Q: The target is a DUF995 domain-containing protein from Roseobacteraceae: MQILNTVKWAAVAALMAGPILAQDQVWPDRDSDTLLSQSDLQDRLTGRTLVFFDGGTSAYKRDGTYQWTYAGGGDWHGMWRTMEGSVVCVDFITEVTRCDRIVESSDRLVVLTADGQRFPVKTTE

The starting antibody Fv is: VH: EVQLVESGGGLVQPGKSLKLSCEASGFTFILYDMHWVRQAPGRGLESVAYISMFGSLAKYADAVKGRFTVSRDNAKNLLFLQMNILKSEDTAMYYCARGHRPLAYWGQGTMVTVSS VL: DIQMTQSPSSLPASLGDRVTINCQASQDIDIAVNWYQQKPGKAPKLLIYYADILQDGVPSRFSGSGSGRDSSFTISSLESEDIGSYYCQQSLELLFTFGPGTKLEIK

How does it sit?

A: Numbering each chain sequentially, VH lies against the target's W68, Y70, W76, F92 and V96, while VL covers its F53, F119 and P120. Salt bridges join VH R98 to target D115, VH R101 to target D54, and VL D30 to target K122. All structures and outcomes here come from computation, not measurement.

Q: Summarise the binding consequence of F to S at VH position 54 with I to T at VL position 53.

A: Predicted binding is greatly reduced. VH F54 rests on target W76 and F92, and VL I53 on target P120, but the mutant has no reliable pose. Both mutations shrink a hydrophobic side chain and make it polar, so either could be responsible.

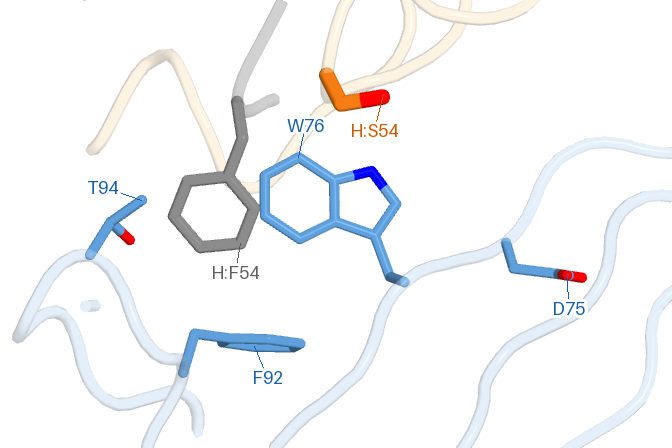
F to S at VH position 54 near target W76 and F92, with the old side chain gray, the new orange and target residues blue. Throughout, dashed lines are the polar contacts of just the one model drawn; only those that persist from model to model count as bonds in the text.

Q: How does binding shift, if at all, with I to Y at VH position 30?

A: It is predicted to shift sharply downward. Isoleucine lies against target T94 and V96, whereas tyrosine only grazes V96, and neighbouring VH L31 loses target F92 and R98. The ring may be too bulky for this loop to settle.

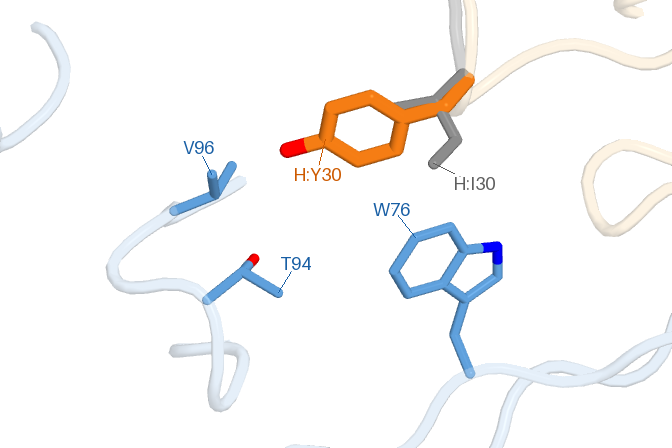
I to Y at VH position 30 near target T94 and V96, with the old binder overlaid on the new pose.

Q: Determine whether Y to F at VL position 50 retains, exceeds or falls short of the binding of the best design so far.

A: It retains it, by prediction. Phenylalanine keeps the packing against target D54, F119 and P120 but cannot hydrogen-bond to D54, so the hydroxyl appears dispensable. Tyrosine stays for now.

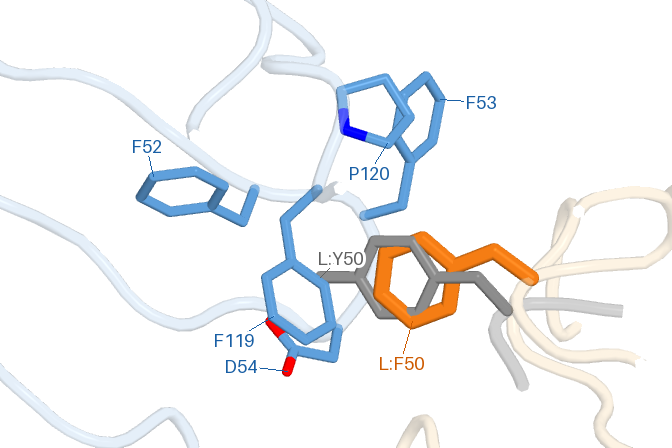
Y to F at VL position 50 beside target D54, F119 and P120.

Q: Summarise what A to L at VL position 32 does to binding.

A: Predicted binding is enhanced, making this the best design so far. Alanine scarcely reaches target F53 and D54, while leucine packs against both, although VL L92 loses its packing on D54. The longer side chain probably fills a gap.

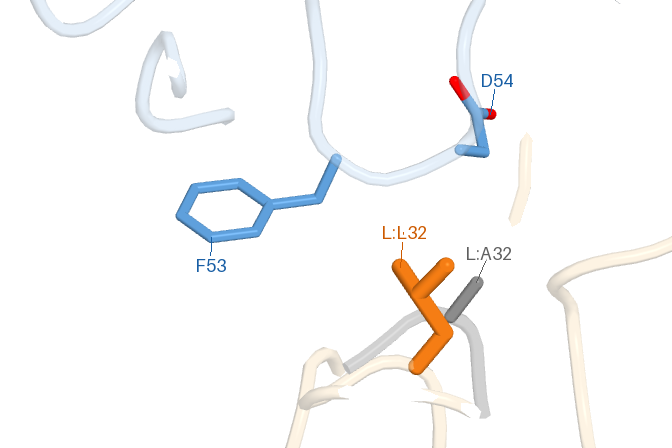
A to L at VL position 32 beside target F53 and D54.

Q: Does binding shift with Y to W at VL position 50?

A: It shifts upward in the prediction, and the mutation is carried forward. In the design with VL L32, tyrosine packs against just target F119 and P120. Tryptophan keeps those and spreads onto F52, F53 and D54. Since removing the hydroxyl changes little, a broader ring seems to be what this aromatic patch rewards.

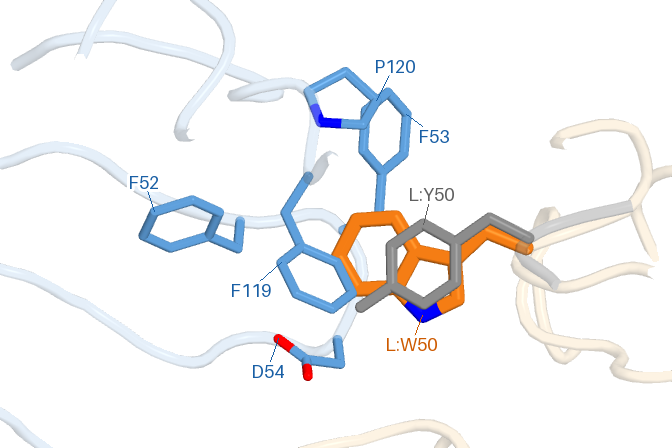
Y to W at VL position 50 among target F52, F53, D54, F119 and P120.

Q: Does R to W at VH position 101 retain, exceed or fall short of the best design so far?

A: It retains the predicted binding, and arginine stays. Arginine lies along target F52 and F119 and forms a salt bridge with D54. Tryptophan keeps both aromatic partners, adds W68 and hydrogen-bonds to D54, which may offset the lost charge.

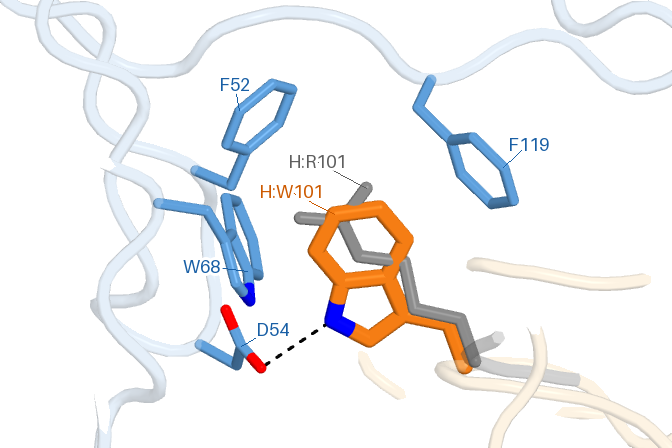
R to W at VH position 101 among target F52, D54, W68 and F119.

Q: Summarise the effect of R to H at VH position 101.

A: Predicted binding is reduced. Histidine hydrogen-bonds to target D54 and touches F119, but gives up both the salt bridge and F52. As tryptophan manages without the charge, histidine's shorter reach is the likelier problem.

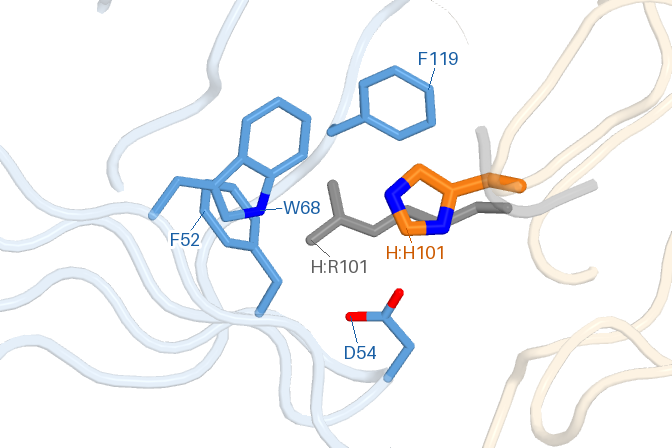
R to H at VH position 101 among target F52, D54, W68 and F119.

Q: How does binding shift with I to W at VL position 31 plus Y to F at VL position 49?

A: It shifts far downward in the model, with no dependable pose. VL I31 normally touches target F53, while the framework residue VL Y49 lies against target Q117 and F119 and hydrogen-bonds to the R118 backbone. Crowding by tryptophan or loss of that bond could explain it, but the pair cannot be separated.

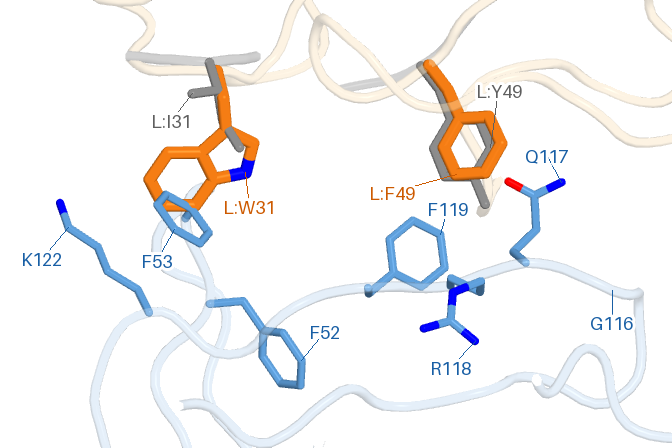
I to W at VL position 31 and Y to F at VL position 49 near target F53, Q117, R118 and F119, with the mutant overlaid on the earlier pose.

Q: Does L to Y at VL position 32 retain, exceed or fall short of the best design so far?

A: It falls far short in predicted binding. Leucine fits against target F53 and D54, but tyrosine yields no trustworthy pose. The space that alanine underfills is probably too tight for a rigid ring.

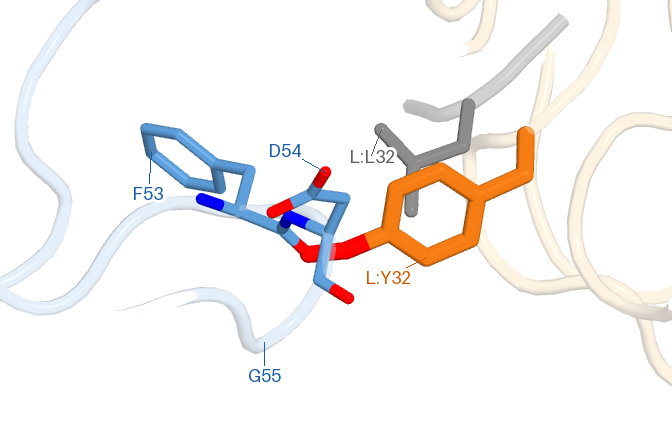
L to Y at VL position 32 near target F53, D54 and G55.

Q: Summarise the consequence of L to I at VH position 57 with L to K at VL position 92.

A: Predicted binding is enhanced, and both mutations join the best design so far. VH L57 only brushes target Y70, G73 and W76, whereas isoleucine packs against Y70. VH M53 also gains packing and a backbone hydrogen bond there. VL position 92 hardly meets target D54 with either residue. A snugger fit around Y70 is plausible, though neither mutation is tested alone.

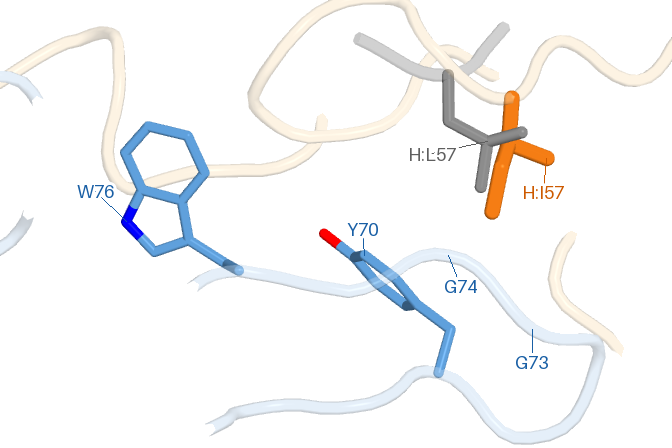
L to I at VH position 57 near target Y70, G73 and W76.

Q: Is there any shift in binding with I to A at VH position 30?

A: Predicted binding doesn't shift appreciably, and isoleucine stays. Alanine lets go of target T94 and only skims V96. Those contacts seem expendable, which suggests that tyrosine's trouble here is its bulk.

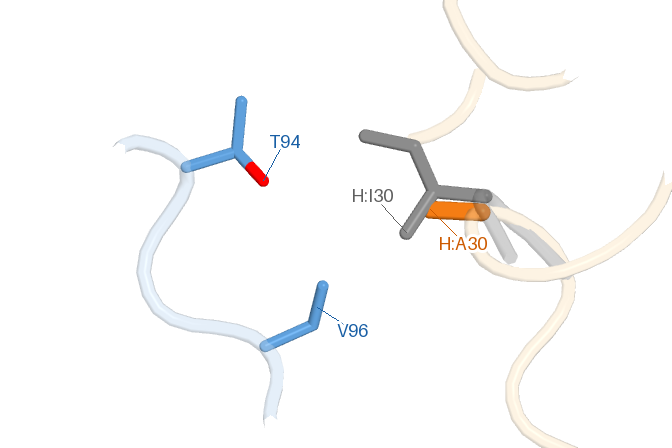
I to A at VH position 30 near target T94 and V96.

Q: Does R to Y at VH position 98 retain, exceed or fall short of the best design so far?

A: It is predicted to fall far short. The salt bridge to target D115 disappears, and tyrosine finds no lasting partner. VH H100 picks up new contacts while VH M53 loses target Y70, so the charge pair may help position the wider interface.

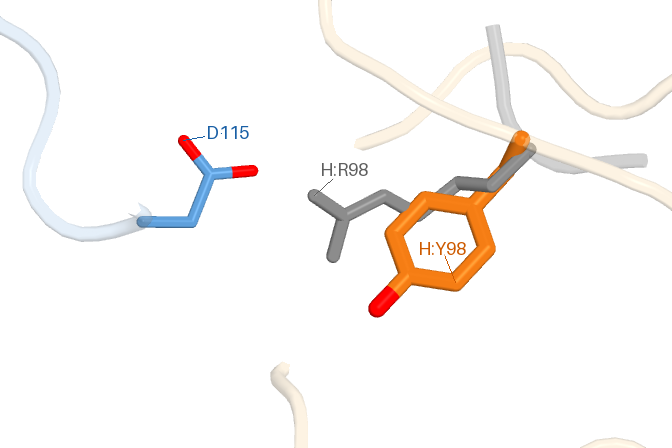
R to Y at VH position 98 near target D115.

Q: Summarise the effect of Y to H at VH position 32 with D to F at VL position 30.

A: Predicted binding is reduced. VH position 32 stays on the fringe of target D115 either way. At VL position 30, phenylalanine forfeits aspartate's salt bridge to target K122 and most of its contact with F53. That is the likelier cause, though it is not isolated.

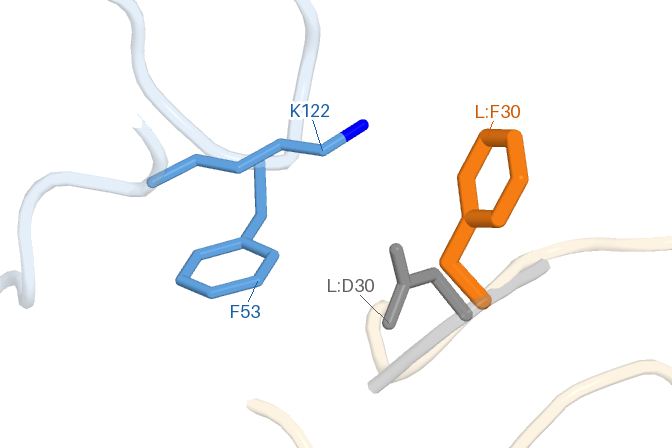
D to F at VL position 30 near target F53 and K122.

Q: How does binding shift, if at all, with F to W at VH position 54?

A: It doesn't shift much in the prediction, so phenylalanine stays. Tryptophan keeps the contact with target W76, adds F92 and T94, and hydrogen-bonds to T94. Meanwhile VH T28 loses target V96 and VH M53 loses its backbone bond to target Y70, perhaps cancelling the gain.

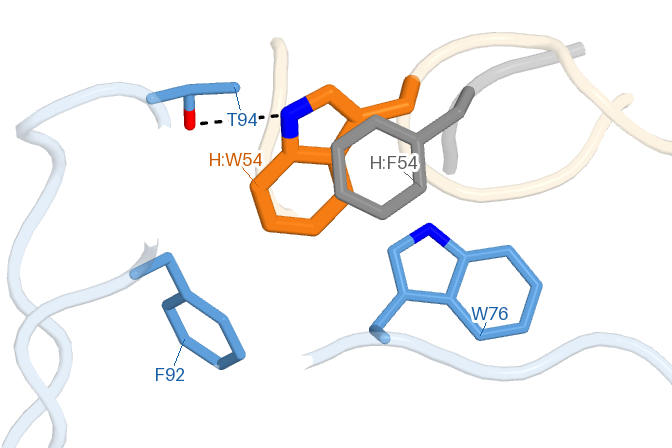
F to W at VH position 54 beside target W76, F92 and T94.

Q: Does M to K at VH position 53 with D to F at VL position 30 retain, exceed or fall short of the best design so far?

A: It falls far short in predicted binding, with no reliable pose. VH M53 normally nestles against target Y70, and VL D30 pairs with target K122. The earlier mutant carrying VL F30 keeps a pose, so a charge among the target's aromatics may add to the damage, but lysine is not tested alone.

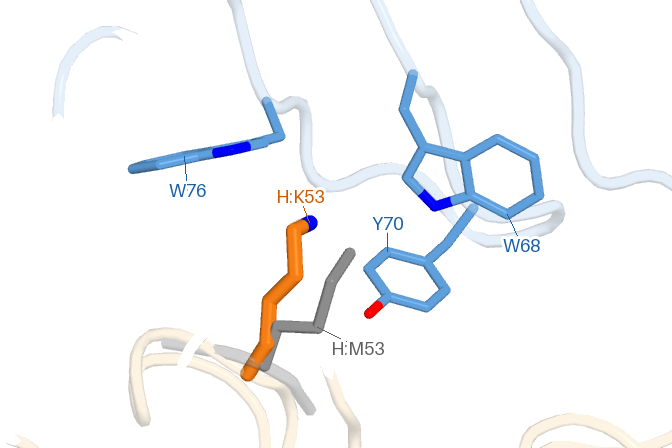
M to K at VH position 53 near target W68, Y70 and W76, with the mutant overlaid on the earlier pose.

Q: Which design is best overall?

A: The one combining VH I57 with VL L32, W50 and K92. It has a confidently modelled interface and far better predicted binding than the start: VH: EVQLVESGGGLVQPGKSLKLSCEASGFTFILYDMHWVRQAPGRGLESVAYISMFGSIAKYADAVKGRFTVSRDNAKNLLFLQMNILKSEDTAMYYCARGHRPLAYWGQGTMVTVSS VL: DIQMTQSPSSLPASLGDRVTINCQASQDIDILVNWYQQKPGKAPKLLIYWADILQDGVPSRFSGSGSGRDSSFTISSLESEDIGSYYCQQSKELLFTFGPGTKLEIK

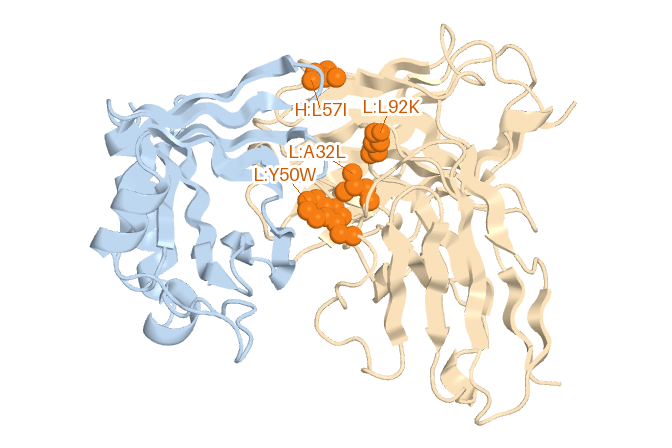
The final complex, with the target pale blue, the binder pale orange and side chains that differ from the start as orange spheres.

Q: What does this target want from a binder?

A: The predictions favor well-sized hydrophobic side chains on its aromatic surfaces, supported by charge pairs. Around target F52, F53, D54 and F119, that means a broad ring at VL 50, a mid-sized aliphatic at VL 32, and arginine or tryptophan at VH 101. VH 98 favors arginine facing target D115. On less direct evidence, they favor aspartate at VL 30 for target K122, methionine at VH 53 and isoleucine at VH 57 for target Y70, and an aromatic at VH 54 for target W76.

They disfavor tyrosine at VH 30, VH 98 or VL 32, and histidine at VH 101. Extra contacts alone do not ensure better predicted binding, especially when others are lost in exchange.